The target is a TIGR02646 family protein from Sedimentisphaera, or possibly one domain of it. Its site combines helices, a short strand and loops, offering polar groups, positive charges and aromatic rings.

Target sequence: MSPQDFERWKRGSSSANWSDFTKLEEICRNLKNSLSQEQKGNCCYCEKKNDCQNSRDSHVEHLLPRSKYPQKTFAYDNLLLSCNFSDSCGFSKGNTCIPVAPTDPDCEKRFTYTGDGQVIPADPEDSNAEKTIKILGLNSKRLIDNRRSIIRELAKACPDYISSAAENCNEWYKGFYTVIKYVEKKL

Starting minibinder, 67 residues: MKLTAEEAVKKAFEALENGEGWDDINGILSMIDDKEALKLKVEAMKEAAEEGLTAFEAVERFKKKLQ

The two are predicted to dock like this:
């Protein structure tokens, strides 16, 4: 839910740009907290846990990029938090629009995993899911290695342990909820 | 508008510390008019992606190559 101080600021600041906003420490902090809570403390694209208040670890991501959609710059439903890795996610996406957005209600159903940690379309004919994986760099070596490590560990675990891992994914595995759910469903 | 590589690096770090994303970083770095500096930028970004580095670390790599 959009923070009230952000909405009030928007009403009073019709000519401000993004750089003007990011200097408003309290309002920007509250926005990041709101977005992070909605994303359970994770990157909106790869689901790795990040620190929403550490600008070296995450940034406010414009789903529709400011360069192409300046009118969406302050639309709360266009704002997400992305990690800052250069091989994936917001920095791989750049100013490209993705055909499958993380805000789409069926987004997670469009993707699945392989046992070696790759992300693939759930339907092999889903070319838009495939494009999204490529644009977001979701099969970078770093992410494949991370997911493979989780899958291999949990493949040896009992169902109760896997359920607990899903509930505690940020503390146990630094995020990656849907990877853990993938292993849980294989049981 | 044009920037020296050093000015662009300074502005890129400032943008990253403010939590700004790719549109801002790419816009700043594209203002470099020195072709050799732009080649070093491309190299630094490629290396950072291959090594799984953050954008901040990628700009650090670029700065180091300029020295």
């Amino acid at each position: 839910m959009s923070p009230q101080d952000f909405e009030r600021w928007k009403r009073g600041s019709s000519s401000a740009n993004w750089s003007d906003f990011t200097k408003l420490e309290e309002i920007c902090r509250n926005l990041k907290n709101s977005l992070s809570q909605e994303q359970k403390g994770n990157c909106c694209y790869c689901e790795k846990k990040n620190d929403c208040q550490n600008s070296r670890d995450s940034h406010v991501e414009h789903l529709l990029p400011r360069s192409k959609y300046p009118q969406k710059t302050f639309a709360y439903d266009n704002l997400l938090l992305s990690c800052n890795f250069s091989d994936s996610c917001g920095f791989s996406k750049g100013n490209t629009c993705i055909p499958v957005a993380p805000t789409d209600p069926d987004c997670e159903k469009r993707f699945t995993y392989t046992g070696d940690g790759q992300v693939i379309p759930a339907d092999p004919e889903d070319s838009n899911a495939e494009k999204t994986i490529k644009i977001l760099g979701l099969n970078s070596k770093r992410l494949i290695d991370n997911r493979r490590s989780i899958i291999r560990e949990l493949a040896k675990a009992c169902p109760d342990y896997i359920s607990s891992a899903a509930e505690n994914c940020n503390e146990w595995y630094k995020g990656f909820y849907t990877v853990i759910k993938y292993v849980e469903k294989k049981l | 508008m044009k920037l020296t590589a050093e000015e662009a690096v300074k502005k890129a770090f400032e943008a990253l510390e403010n939590g700004e994303g790719w549109d801002d970083i790419n816009g700043i770095l594209s203002m470099i008019d020195d072709k050799e500096a732009l080649k070093l930028k491309v190299e630094a970004m490629k290396e950072a992606a291959e090594e799984g580095l953050t954008a901040f670390e990628a700009v650090e790599r670029f700065k180091k190559k300029l020295q």

Every structure and binding outcome here is computed rather than measured.

Initially, the backbones of binder Leu16 and Glu17 hydrogen-bond to target Ser55, while binder Leu53 and Ala55 pair with the backbones of target Ser86 and Asn84. Each trial mutates the incumbent, the best design so far.

## Trial 1: Glu20Gln/Trp22Tyr

How would binding shift if the binder took on Glu20Gln/Trp22Tyr? It is predicted to strengthen, and this variant becomes the incumbent.

In a binder loop, Glu20 hydrogen-bonds to target Ser19; neutral Gln20 also bonds to Thr22. In helix 2, Tyr22 preserves tryptophan's packing against target Phe91 and Gly94 and adds Asn95. Binder Asp23 loses its bond to the target Ser67 backbone. This trial alone cannot divide the credit.

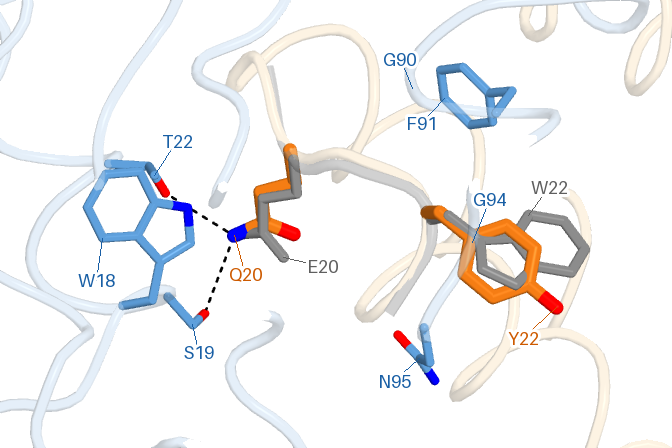
Glu20Gln/Trp22Tyr, with old side chains gray, new ones orange, and target residues including Ser19, Thr22 and Phe91 blue. Each close-up shows one of several predicted models, with close polar atoms joined by dashes; a bond that most other predictions lack is treated as absent in the text.

## Trial 2: Asn18Tyr

Does Asn18Tyr make the binder bind better? Yes, predicted binding goes up, and the mutation is kept.

Asn18, in binder helix 1, only grazes target Thr22 and Ser55. Tyrosine rests against Thr22 and Lys23, so its broad ring plausibly covers surface that asparagine leaves exposed. Elsewhere, binder Gln20 gains packing against target Ser19.

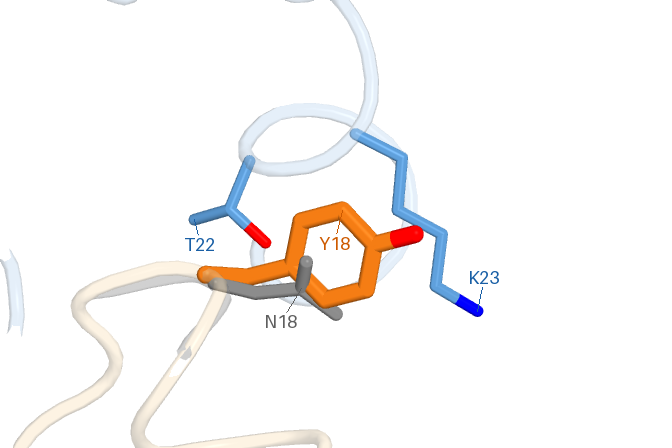
Asn18Tyr beside target Thr22 and Lys23.

## Trial 3: Tyr18Asn/Gln20Asn

Does Tyr18Asn/Gln20Asn raise, lower or preserve binding? It lowers predicted binding, so the incumbent stays.

Binder position 18 gives up its packing against target Thr22 and Lys23. The shorter Asn20 hydrogen-bonds to target Trp18, abandoning Ser19 and Thr22. Either loss could be responsible.

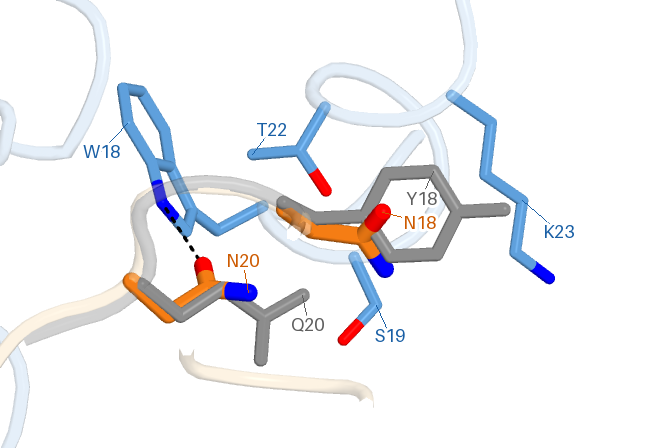
Tyr18Asn/Gln20Asn with target Trp18, Ser19, Thr22 and Lys23.

## Trial 4: Glu17Asp

Does binding get worse or better with Glu17Asp? Most likely neither, by the prediction, and the incumbent keeps Glu17.

Either acid at this helix 1 position forms a salt bridge with target Arg56 and a hydrogen bond from its backbone to Ser55. The shorter side chain apparently reaches far enough.

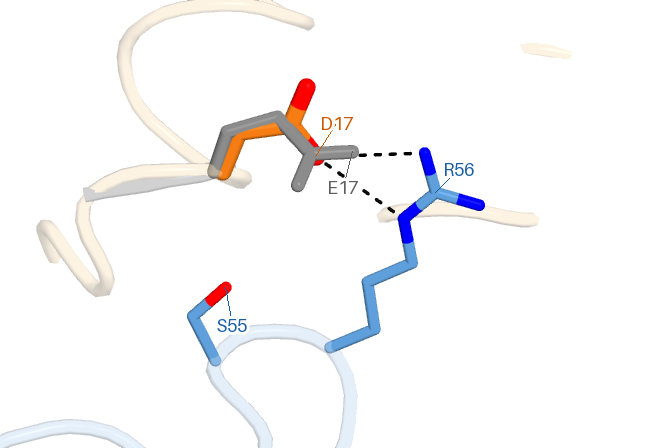
Glu17Asp beside target Ser55 and Arg56.

## Trial 5: Gln20Glu

How would binding respond to Gln20Glu? It is predicted to weaken greatly, so Gln20 stays.

Glutamate still hydrogen-bonds to target Ser19 and Thr22 but no longer packs against them, and binder Asp23 loses its bond to the target Arg66 backbone. A charged group is harder to strip of water than a similarly sized amide, which may explain the looser fit. This reversal suggests that Gln20 contributes to the gain in trial 1.

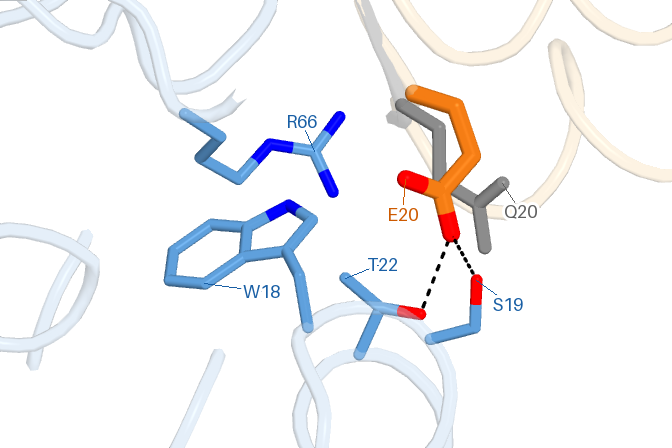
Gln20Glu with target Trp18, Ser19, Thr22 and Arg66.

## Trial 6: Asp23Gly/Thr54Asn

Does Asp23Gly/Thr54Asn improve binding? No, computed binding is far worse, and both mutations are dropped.

In binder helix 2, Gly23 loses aspartate's hydrogen bond to the target Arg66 backbone and merely brushes Asn95. In the binder's later loop, Asn54 retains threonine's contact with target Phe85 and adds Asn84. The lost bond and glycine's flexibility make position 23 the likelier cause, but neither mutation is tested alone.

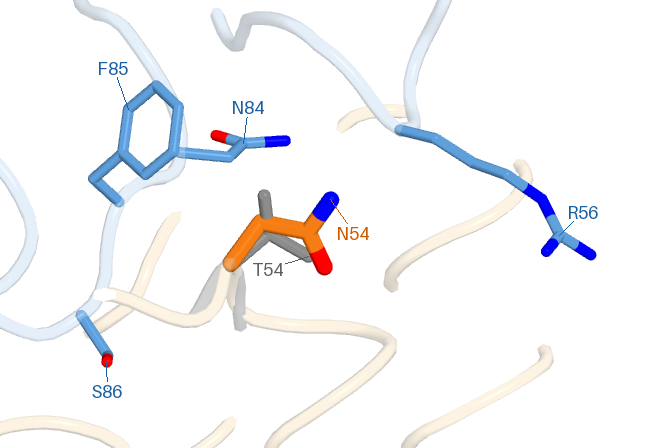
Thr54Asn with target Arg56, Asn84, Phe85 and Ser86.

## Trial 7: Asp23Glu

Is binding raised, lowered or preserved by Asp23Glu? It is raised in the prediction, and Glu23 joins the incumbent.

Aspartate bonds only to the backbone of target Arg66. Glutamate keeps that bond, forms a salt bridge with Arg66, hydrogen-bonds to the backbone and side chain of Ser67, and lies against Pro65, Arg66 and Asn95. The extra methylene seems to carry the same charge to where this target loop can use it.

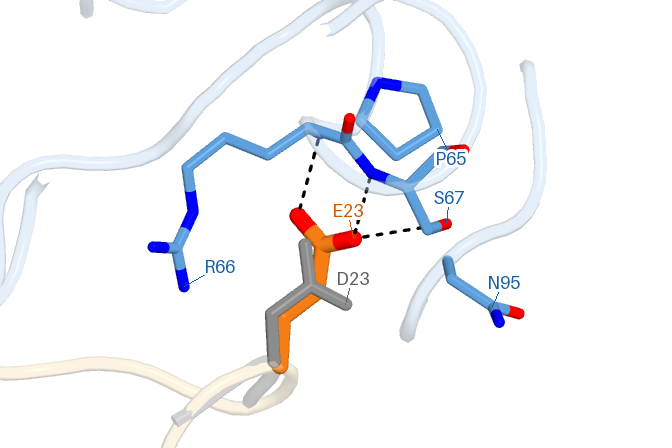
Asp23Glu with target Pro65, Arg66, Ser67 and Asn95.

## Trial 8: Gly19Trp

Is binding worse or better with Gly19Trp? Much worse, the prediction says, so glycine remains.

Gly19, in the binder loop, has only glancing contact with target Ser55 and the Ser58 to Val60 strand. Tryptophan presses against target Lys32, Gln53, Asn54, Ser55 and His59, with hydrogen bonds to the Cys52 and Val60 backbones. These added contacts do not explain the result; perhaps the loop needs glycine's small size or backbone freedom.

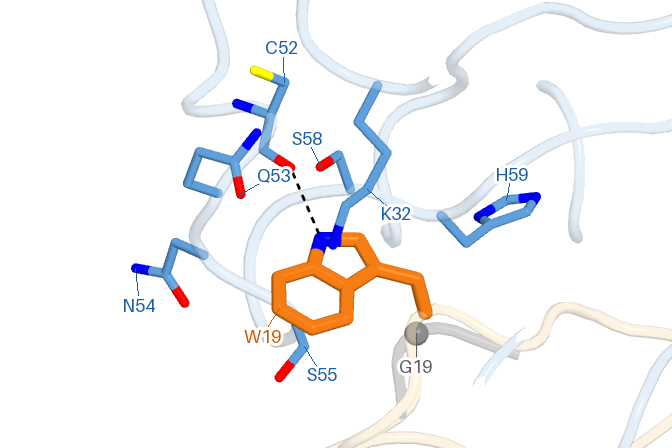
Gly19Trp with target residues including Lys32, Cys52, Ser55 and His59.

## Trial 9: Tyr18Asp/Gly19Lys

What would Tyr18Asp/Gly19Lys do to binding? Modelled binding weakens sharply, and the incumbent stands.

Binder Asp18 loses the ring's packing against target Thr22 and Lys23, while binder Lys19 brings a positive charge near target Lys32. The backbone bonds from binder Leu16 and Glu17 to target Ser55 also disappear. Lost packing and repulsion may both outweigh the contacts gained elsewhere, but their effects cannot be separated.

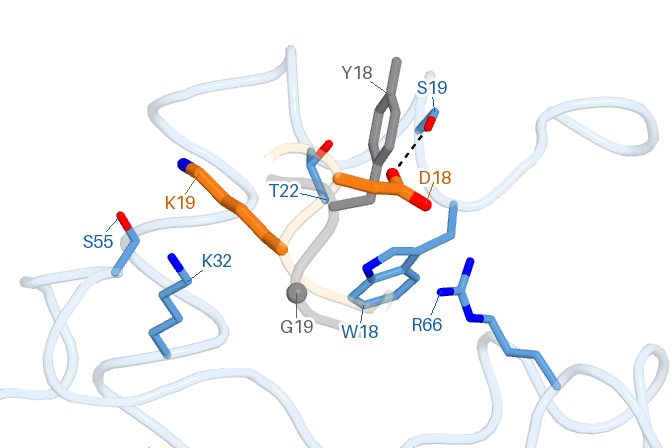
Tyr18Asp/Gly19Lys near target Thr22, Lys32 and Ser55, with the old binder laid onto the new pose.

## Trial 10: Tyr18Pro

Does Tyr18Pro tighten binding? No, predicted binding falls steeply, and Tyr18 is retained.

Proline sits against target Ser55 instead of Thr22 and Lys23. The binder shifts on the target, and its Leu16 and Glu17 again lose their bonds to target Ser55. Proline lacks both an aromatic ring and a backbone NH, so it may distort the end of helix 1 as well as forfeit packing.

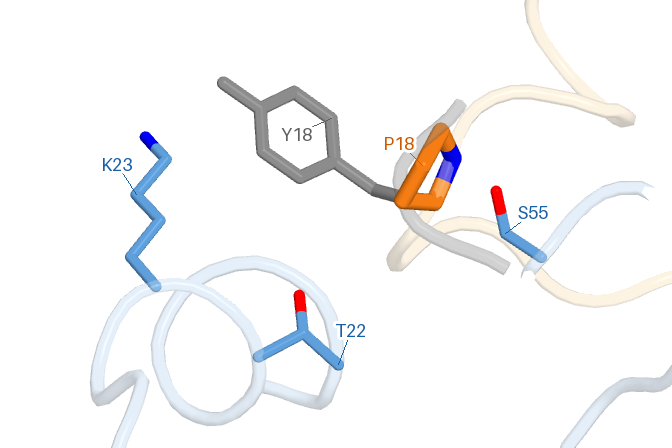
Tyr18Pro with target Thr22, Lys23 and Ser55.

## Trial 11: Glu23Asn

Does Glu23Asn increase, reduce or maintain binding? It reduces computed binding greatly and is discarded.

Binder Asn23 still touches target Arg66 and hydrogen-bonds to Asn95, but the salt bridge and the hydrogen bonds to Arg66 and Ser67 are gone. Being shorter and neutral, it probably lacks both the reach and the attraction this loop rewards.

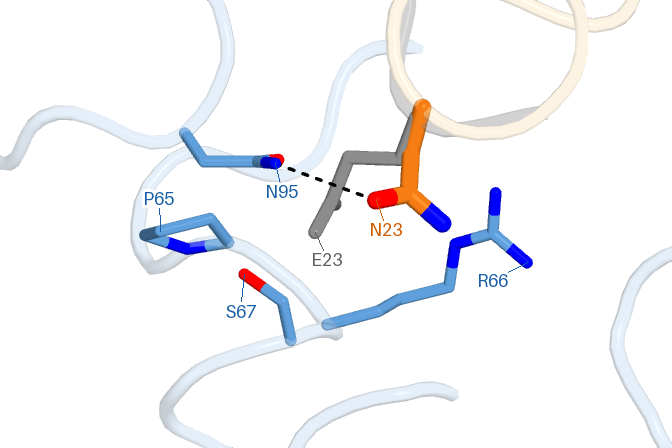
Glu23Asn beside target Pro65, Arg66, Ser67 and Asn95.

## Trial 12: Glu23Gln

Would the Glu23Gln variant bind worse or better? Worse, according to the prediction, so Glu23 stays.

Glutamine packs against target Arg66 and Ser67 and keeps the bond to the Ser67 backbone, but cannot form the salt bridge. Since it matches glutamate's length, the decline points to charge. Since the decline is milder than with asparagine, length appears to count too.

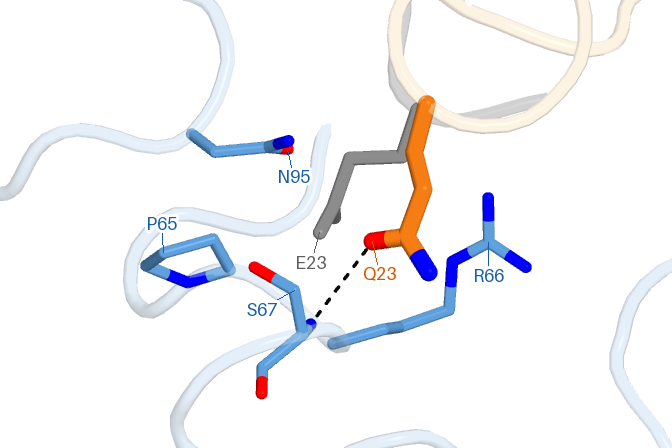
Glu23Gln beside target Pro65, Arg66, Ser67 and Asn95.

## Trial 13: Gln20Thr

How would binding change with Gln20Thr? It is expected to weaken, and the incumbent is unchanged.

Glutamine's hydrogen bonds and packing with target Ser19 and Thr22 give way to faint contact with Trp18, Thr22, His59 and Phe91. Threonine is also neutral and polar, but seems too short to bridge the gap from the binder loop.

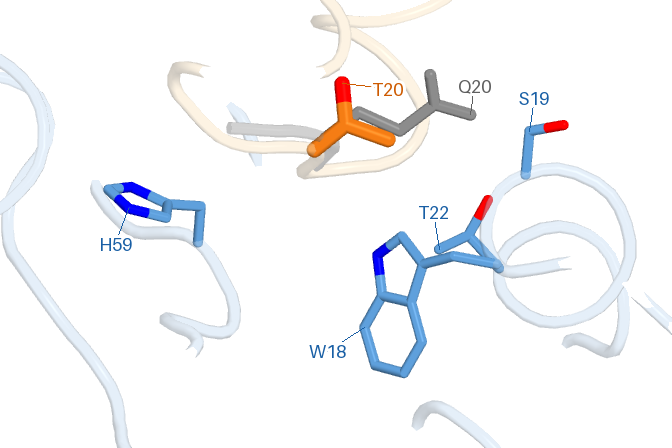
Gln20Thr with target Trp18, Ser19, Thr22 and His59.

## Trial 14: Tyr22Phe

Does Tyr22Phe help the binder hold the target? No, predicted binding stays about the same, and Tyr22 remains.

Both rings lie against target Phe91 and Gly94. Phenylalanine lacks only the hydroxyl, which suggests that the ring does the work here.

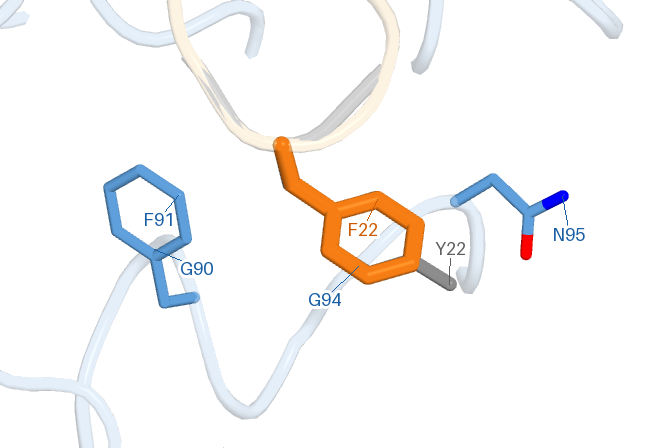
Tyr22Phe with target Gly90, Phe91, Gly94 and Asn95.

## Trial 15: Asp24Asn

Does Asp24Asn raise, lower or preserve binding? It roughly preserves modelled binding and is not adopted.

This helix 2 position trades a salt bridge with target Arg66 for hydrogen bonds to Ser19 and Arg66. Binder Glu14 gains a salt bridge with target Lys23, and binder Gln20 rearranges its hydrogen bonds. The gains and losses may simply cancel.

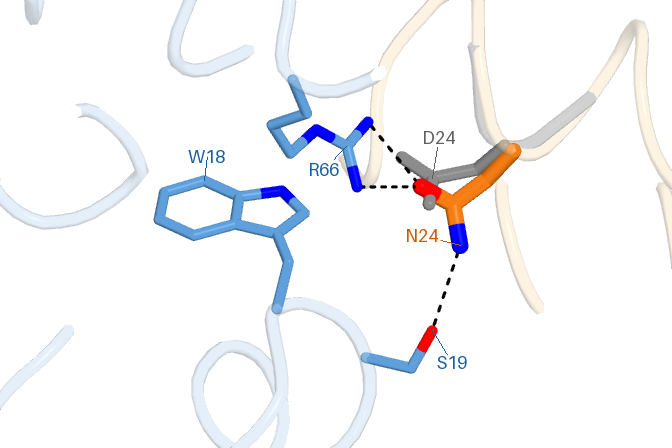
Asp24Asn with target Trp18, Ser19 and Arg66.

## What the target wants

The best design is the incumbent from trial 7, carrying Asn18Tyr/Glu20Gln/Trp22Tyr/Asp23Glu. It is predicted to bind far better than the start, with a confidently modelled interface.

Final sequence: MKLTAEEAVKKAFEALEYGQGYEDINGILSMIDDKEALKLKVEAMKEAAEEGLTAFEAVERFKKKLQ

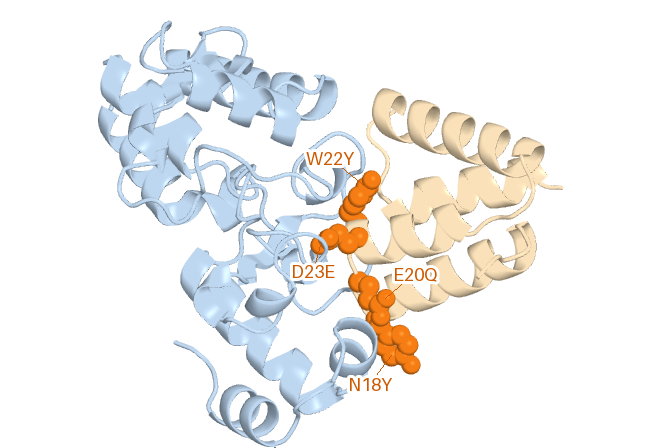
The final complex, with the target pale blue, the binder pale orange, and side chains that differ from the start as orange spheres.

The predictions favor a broad ring such as tyrosine at binder position 18, against target Thr22 and Lys23, and a long neutral amide at position 20, against target Ser19 and Thr22. At binder position 23 they favor glutamate, whose reach and charge appear to suit target Arg66 and Ser67. Binder position 22 accepts tyrosine or phenylalanine against target Phe91, while binder Asp17 and Asn24 are tolerated.

The rest of the modelled interface includes backbone hydrogen bonds from binder Leu16 and Glu17 to target Ser55, from binder Ala48, Ala49 and Leu53 to target Ser86, and from binder Ala55 to target Asn84, with binder Phe56 resting on target Arg56. Most of these positions go untested.

On the binder, the predictions argue against replacing Gly19 with a bulky residue, removing the ring at 18, shortening position 20 or making it acidic, and shortening or neutralizing Glu23.